Interviewer: The target is a PqqD family protein from Streptomyces, possibly just one domain of it: MRRAFRKRRRKGTRDDVNIVIEAGVTAGIAEDGALTLLSPQGAPHFYAPEASAMWIALRQHGGDVRAAAAVLGSAWNADVSAVHRLLHGQVADWQRAGLVKASPEPAHAS

The starting binder is a nanobody, numbered sequentially along its chain: QVQLQESGGGLVQAGGSLRLSCAASGTTFSIDASGWYRQAPGKEREFVATINRDGKTYYADSVKGRFTISRDNAKNTVYLQMNSLKPEDTAVYYCAVWIEDPGETVYWGQGTQVTVSS

In silico complex, binder last:
Amino acid sequence: MRRAFRKRRRKGTRDDVNIVIEAGVTAGIAEDGALTLLSPQGAPHFYAPEASAMWIALRQHGGDVRAAAAVLGSAWNADVSAVHRLLHGQVADWQRAGLVKASPEPAHAS
Amino acid sequence: QVQLQESGGGLVQAGGSLRLSCAASGTTFSIDASGWYRQAPGKEREFVATINRDGKTYYADSVKGRFTISRDNAKNTVYLQMNSLKPEDTAVYYCAVWIEDPGETVYWGQGTQVTVSS
Repeated sequence: MRRAFRKRRRKGTRDDVNIVIEAGVTAGIAEDGALTLLSPQGAPHFYAPEASAMWIALRQHGGDVRAAAAVLGSAWNADVSAVHRLLHGQVADWQRAGLVKASPEPAHAS
Repeated sequence: QVQLQESGGGLVQAGGSLRLSCAASGTTFSIDASGWYRQAPGKEREFVATINRDGKTYYADSVKGRFTISRDNAKNTVYLQMNSLKPEDTAVYYCAVWIEDPGETVYWGQGTQVTVSS
């Protein structure tokens, strides 16, 4: 197939969208595994330890939700499609809190 | 290993003031953010105040206008000035420090007791 017009005909997942941490967000994982995210304004947001795993996986994979879900699926011995849905939900919560945003064009350098 | 030492706690009458200090040692990394949290007996730890690298501050509604967070970067020390203290402020106060390191770690102090008598 020629490359005259690039189309992504994958399922409805956003595997071509990267998650970017908002500038000025601070993250910290406590000894009990809980995640604290500080917004750019300094407002705290607290999350259970499974959110820490999601945060780490996203950070380690450049915000690529599909790649993070694959790693978490392996680590949790869980269905990757189910993990991807969970991760997407967590990312939506972080977006509503102003902690992350979606990039419309995923970075392929990394 | 990062060590945090809180000080400045004690017993004070309602309406009084205390200044808490938290000195960080055991690191040459920059502090990304600092904060204060508190835990009263039988309650969950609650947020009090934060200050980020840029000096921007955020406070819990229950302490706004009474408490002020500040820091001295040269001393790796964060402060909490607590004015107009109420018995409801009685708690163990913990310092928390976010270090700019690859681990994305928040470090916690041992805590300092603040007791506000009526």

What does the site look like?

Designer: It is mostly strand: target Thr26 to Ala30, Thr36, Leu38, Gly42 to Pro44, and Phe46. Loops supply Arg3, Glu31, Pro40 and Gln41, and a helix supplies Arg59. Every structure and binding effect here is computed, with nothing measured in the lab.

Interviewer: Each step mutates the reference, the best binder so far. What does Glu104→Pro/Thr105→Val/Val106→Pro do in CDR3?

Designer: It is predicted to impair binding. Neither the start nor this variant has a dependable placement on the target, so contacts can't say why. In general, proline stiffens a loop and removes a backbone hydrogen-bond donor.

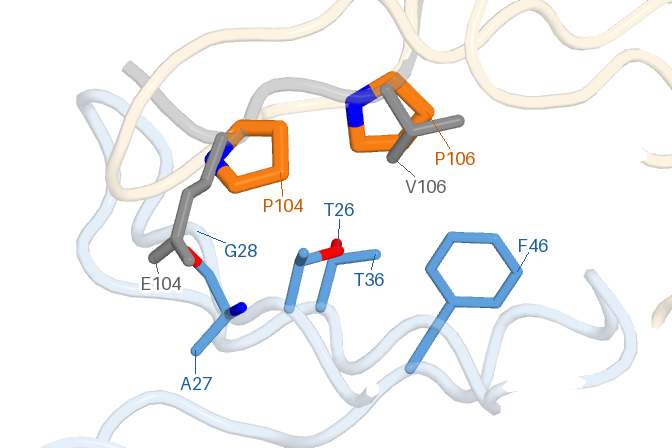
Glu104→Pro/Val106→Pro overlaid near target Thr26, Ala27, Gly28, Thr36 and Phe46, with old side chains gray, new ones orange and the target blue. These views use one predicted model apiece and draw its polar contacts as dashes; only those that persist from model to model count as bonds in the text.

Interviewer: And Asp32→Thr/Ala33→Ser/Asn52→Asp, across CDR1 and CDR2?

Designer: Predicted binding is impaired. A negative charge moves from one loop to the other, and the binder's orientation remains uncertain.

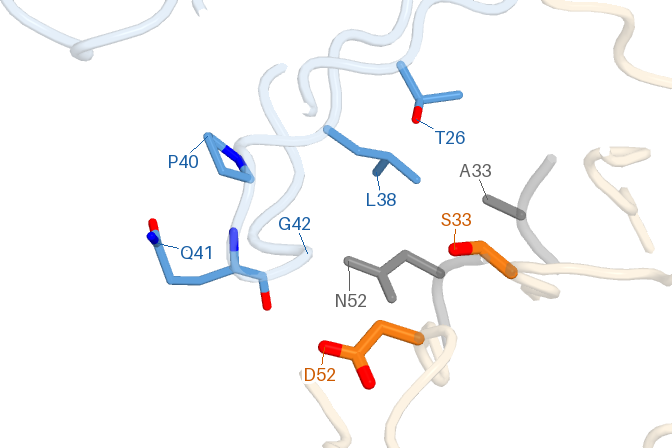
Asn52→Asp/Ala33→Ser near target Thr26, Leu38 and Pro40 to Gly42.

Interviewer: What about Tyr58→Gly in CDR2, with Glu100→Asp/Glu104→Asn in CDR3?

Designer: That is expected to impair binding. An aromatic ring goes and two side chains shorten, with no reliable contacts to interpret.

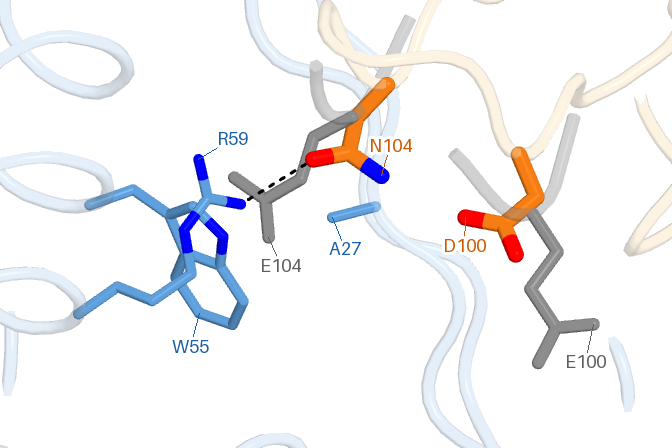
Glu104→Asn/Glu100→Asp near target Ala27, Trp55 and Arg59.

Interviewer: How does Ala33→Tyr/Thr50→Gln/Lys56→Asp fare?

Designer: The model predicts impaired binding. Added bulk in CDR1 and CDR2, plus a charge reversal, leaves the complex unresolved.

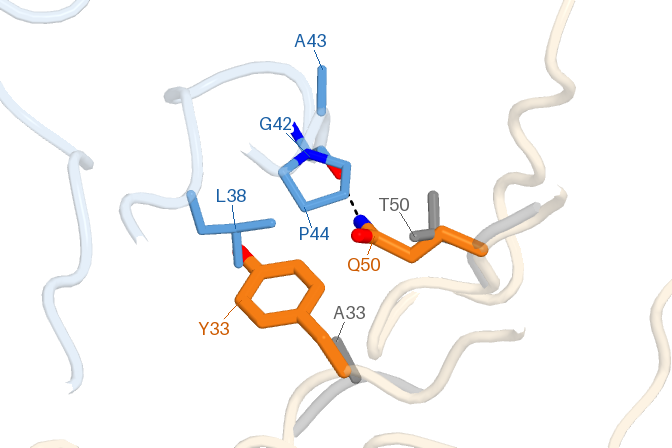
Thr50→Gln/Ala33→Tyr overlaid near target Leu38 and Gly42 to Pro44.

Interviewer: Take Thr50→Tyr/Tyr58→Leu/Thr105→Gln.

Designer: It is predicted to impair binding. CDR2 gains a ring at one position and loses one at another, and no clear fit emerges.

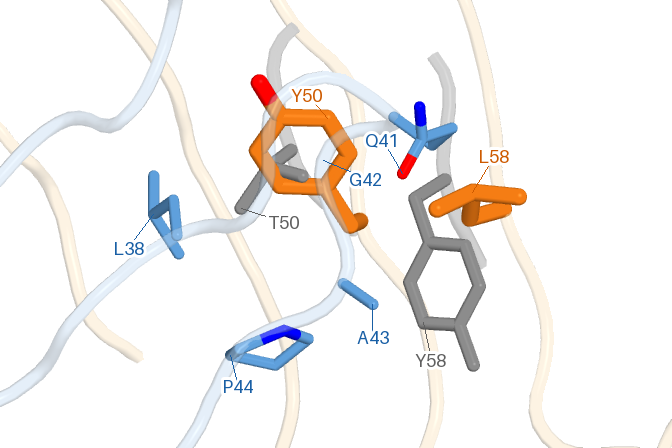
Tyr58→Leu/Thr50→Tyr near target Leu38 and Gln41 to Pro44.

Interviewer: What of Ala33→Gly alone?

Designer: Binding is impaired in the prediction. Losing the methyl may loosen CDR1, though no trustworthy interface supports that inference.

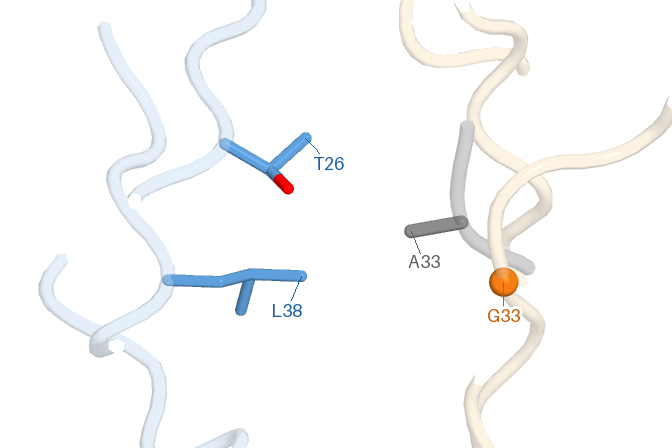
Ala33→Gly near target Thr26 and Leu38.

Interviewer: And Asp32→Tyr/Thr50→Ala/Tyr58→Ala?

Designer: These are computed to impair binding. CDR1 swaps an acid for a ring and CDR2 is trimmed, without the binder settling anywhere.

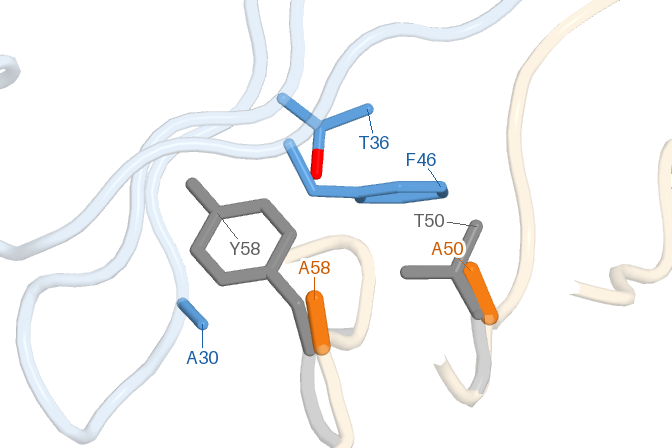
Tyr58→Ala/Thr50→Ala overlaid near target Ala30, Thr36 and Phe46.

Interviewer: What happens with Trp98→Gln/Glu104→Asp/Val106→Thr?

Designer: The step is predicted to impair binding. CDR3 gives up hydrophobic surface, which might matter, but the placement is too uncertain to tell.

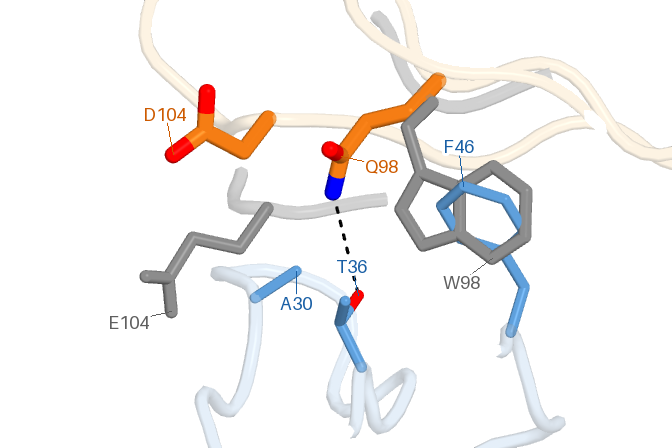
Glu104→Asp/Trp98→Gln overlaid near target Ala30, Thr36 and Phe46.

Interviewer: How about Asp32→Arg/Tyr58→Phe/Val106→Ile?

Designer: Expect impaired binding. A CDR1 charge reversal accompanies two conservative swaps, and no dependable contacts separate their effects.

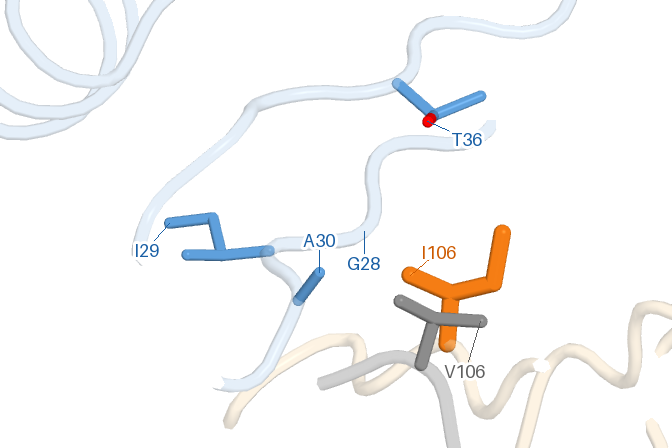
Val106→Ile near target Gly28 to Ala30 and Thr36.

Interviewer: And Ala33→Val/Thr50→Gly/Tyr58→Arg?

Designer: This is predicted to impair binding. CDR1 gains a branched side chain and CDR2 gains flexibility and charge, but the fit stays undefined. The start remains the reference.

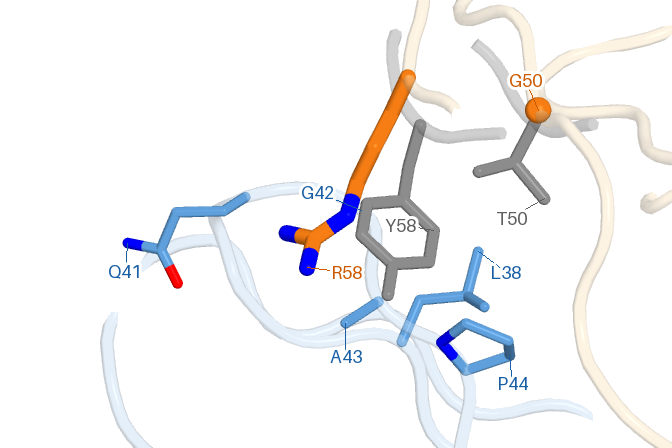
Tyr58→Arg/Thr50→Gly near target Leu38 and Gln41 to Pro44.

Interviewer: What does Gly103→Ile do in CDR3?

Designer: It is predicted to improve binding greatly, and becomes the reference. The binder now has a defined position, yet Ile103 makes no consistent contact with the target. Isoleucine permits far fewer backbone shapes than glycine, so it may hold CDR3 in a useful conformation.

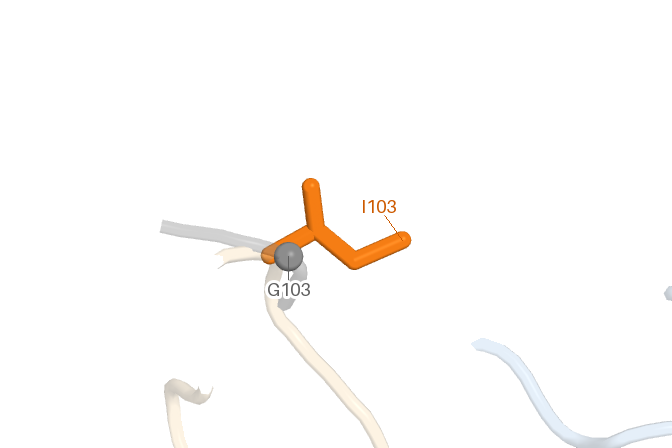
Gly103→Ile, with no target residue close enough to draw.

Interviewer: What about Lys56→Arg/Glu104→Gly/Val106→Leu?

Designer: Predicted binding improves greatly, and all three carry forward. In CDR2, Lys56 only grazed target Pro40 and Gln41, whereas Arg56 hydrogen-bonds to the Pro40 backbone. In CDR3, Leu106 lies against target Gly28 and Ala30, as valine did, but no longer packs against Ile29. Binder positions 104 and 106 both keep their backbone hydrogen bonds to target Ile29, much like paired strands.

Glycine gives up Glu104's packing against target Ala27, hydrogen bond to Trp55 and salt bridge to Arg59. Meanwhile, binder Asp32 gains contact with target Thr26, and binder Trp98 bonds to the target's Thr36 backbone. Better overall seating may outweigh the lost salt bridge, though no single mutation can take the credit.

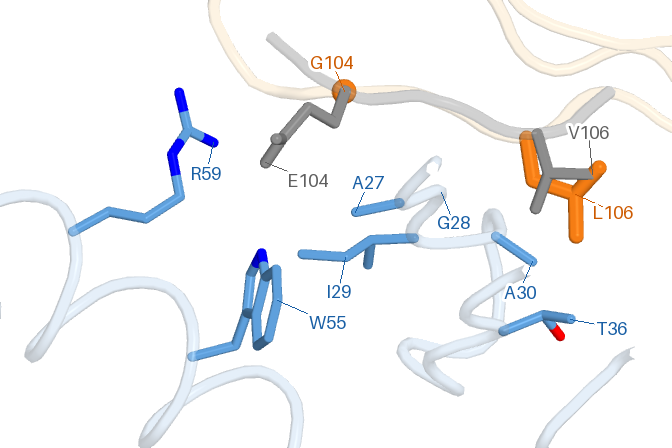
Val106→Leu/Glu104→Gly near target Ala27 to Ala30, Thr36, Trp55 and Arg59.

Interviewer: And Arg53→Tyr/Asp54→Gly/Glu100→Gly?

Designer: The model expects this to impair binding severely. None of these CDR2 and CDR3 positions touches the target consistently, before or after. Still, binder Asp32 loses target Thr26, and binder Arg56 loses its bond to target Pro40. That suggests an indirect effect on loop shape.

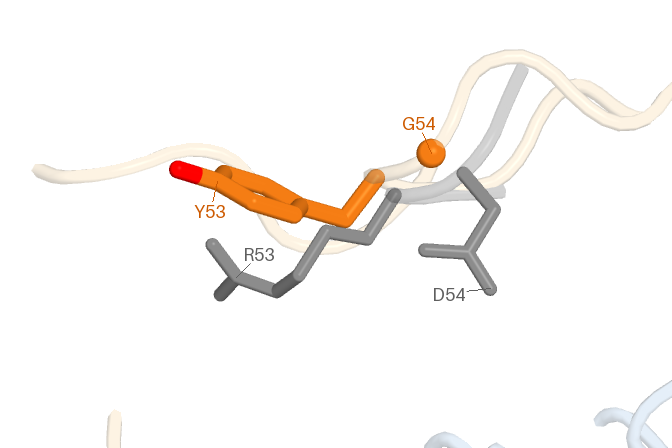
Arg53→Tyr/Asp54→Gly, with no target residue close enough to draw.

Interviewer: How does Ala33→Thr/Ile103→Gln/Leu106→Trp do?

Designer: It is predicted to impair binding sharply, and the defined placement disappears. In the reference, binder Ala33 brushes target Thr26 and Leu38, and binder Ile103 brushes target Ile29 and Arg59. Leu106 covers target Gly28 and Ala30 while bonding to Ile29. Tryptophan could crowd that backbone pairing, or glutamine could undo isoleucine's contribution.

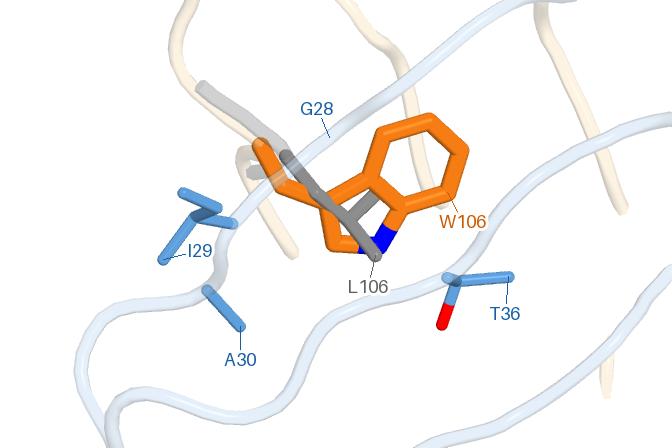
Leu106→Trp overlaid near target Gly28 to Ala30 and Thr36.

Interviewer: What of Phe29→Tyr in CDR1, with Thr50→Asn/Asp54→Gly in CDR2?

Designer: Together they are predicted to improve binding, making this the reference. Binder positions 29 and 54 have no lasting target contact in either form. Asn50, like threonine, rests on target Leu38 and hydrogen-bonds to the Gly42 backbone.

The differences lie elsewhere: binder Ala33 now packs against target Thr26, and framework Tyr37 against target Phe46, while binder Arg56 loses its Pro40 bond. A subtle reseating seems plausible. Asp54→Gly has now appeared in both a gain and a loss, so neither can be pinned on it.

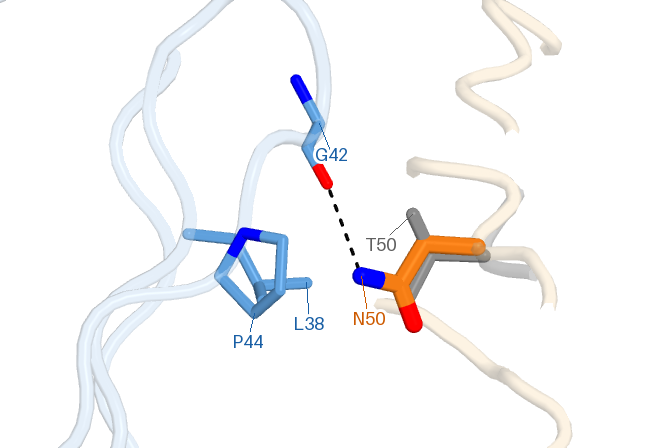
Thr50→Asn near target Leu38, Gly42 and Pro44.

Interviewer: And Trp98→Asp alone, in CDR3?

Designer: It is computed to impair binding greatly, leaving no reliable complex. Trp98 spans target Thr26, Ala27, Thr36 and Leu38, and hydrogen-bonds to the Thr36 backbone. Aspartate is too small to cover that patch and would bring a charge to an uncharged surface, which likely explains the loss.

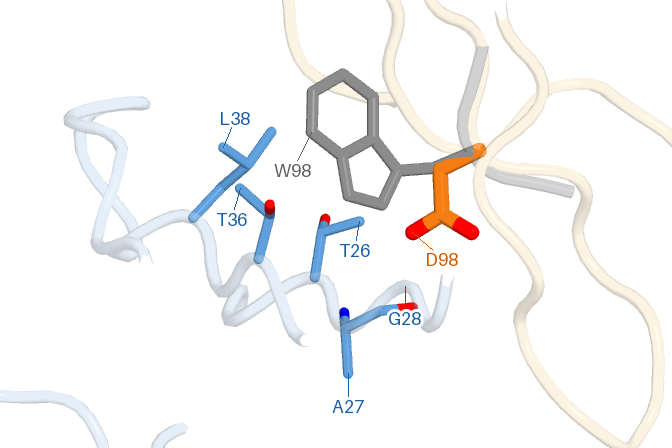
Trp98→Asp overlaid near target Thr26 to Gly28, Thr36 and Leu38.

Interviewer: What about Tyr58→Pro/Trp98→Tyr/Gly104→Leu?

Designer: Predicted binding is heavily impaired, and the orientation becomes uncertain. Three contact points change at once: binder Tyr58 along target Gln41 to Pro44, Trp98 on its patch, and Gly104 bonded to target Ile29. Proline may distort CDR2, tyrosine may underfill the patch, or leucine may disturb the pairing.

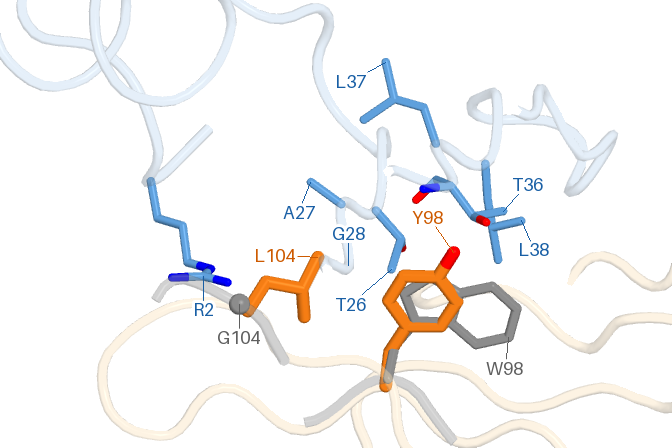
Trp98→Tyr/Gly104→Leu overlaid near target Thr26 to Gly28 and Thr36 to Leu38.

Interviewer: And Asp32→Leu/Trp98→Phe/Ile103→Val?

Designer: This is predicted to impair binding badly, with no stable fit remaining. Binder Asp32 touches target Thr26 and forms a salt bridge with Arg3, which leucine cannot make. Phenylalanine lacks tryptophan's ring nitrogen, the likely donor to target Thr36. Ile103 bonds to target Arg59 through its backbone, which valine could also do in principle. The individual costs are unknown.

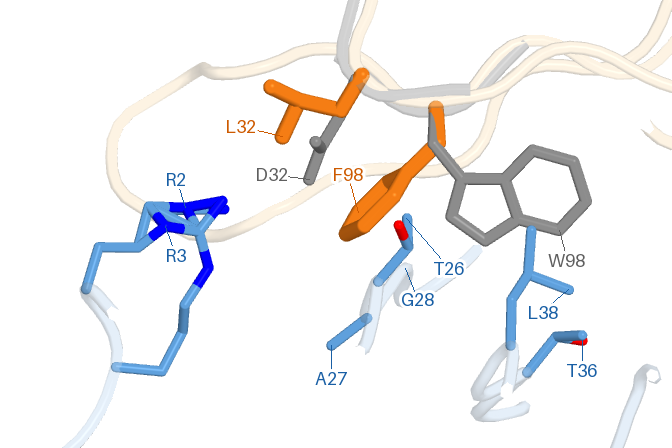
Trp98→Phe/Asp32→Leu overlaid near target Arg3, Thr26 to Gly28, Thr36 and Leu38.

Interviewer: What does Tyr58→Leu do by itself?

Designer: Predicted binding is essentially unchanged, so the reference stays. Leucine keeps tyrosine's contacts with target Gln41, Gly42 and Ala43, losing Pro44. A ring appears unnecessary here if enough nonpolar surface remains.

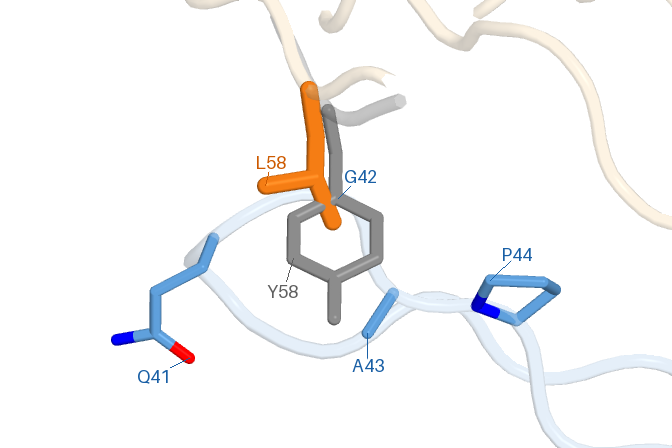
Tyr58→Leu near target Gln41 to Pro44.

Interviewer: Which design comes out best overall?

Designer: The one carrying Phe29→Tyr/Thr50→Asn/Asp54→Gly/Lys56→Arg/Gly103→Ile/Glu104→Gly/Val106→Leu. It has a well-defined modelled interface and is predicted to bind far better than the start.

Its sequence is: QVQLQESGGGLVQAGGSLRLSCAASGTTYSIDASGWYRQAPGKEREFVANINRGGRTYYADSVKGRFTISRDNAKNTVYLQMNSLKPEDTAVYYCAVWIEDPIGTLYWGQGTQVTVSS

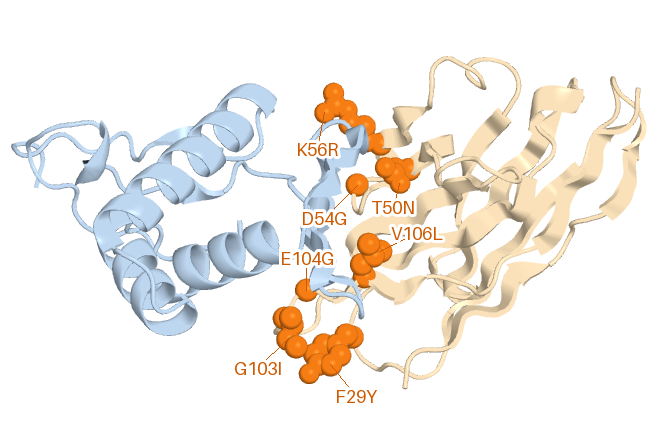
The final complex, with the target pale blue, the binder pale orange and side chains that differ from the start as orange spheres.

Interviewer: So what does this target want from a binder?

Designer: The predictions favor a CDR3 that pairs with the target's exposed strand. Binder Gly104 and Leu106 bond to the Ile29 backbone, with leucine covering Gly28 and Ala30. The backbones of binder Pro102 and Ile103 engage target Arg59, and isoleucine is much preferred to glycine at 103. At binder position 98 they favor tryptophan, which covers the patch from target Thr26 and Ala27 to Thr36 and Leu38 and adds a hydrogen bond.

Around that core, binder Asp32 offers an acid to target Arg3, and small Ala33 fits against Thr26. Binder Asn50 and Asn52 supply compact polar groups for the target's Gly42 and Pro40 backbones, while Arg56 rests on Gln41. Tyrosine or leucine serves at binder position 58, and framework aromatics Tyr37 and Phe47 cover target Phe46 and Pro44.

The predictions argue most directly against aspartate at binder position 98. Combined mutations also suggest caution with smaller rings there, proline at 58, 104 or 106, very bulky groups at 106, and removing the acid at 32. Loop residues with no steady target contact deserve care too, since changing them can shift predicted binding greatly in either direction.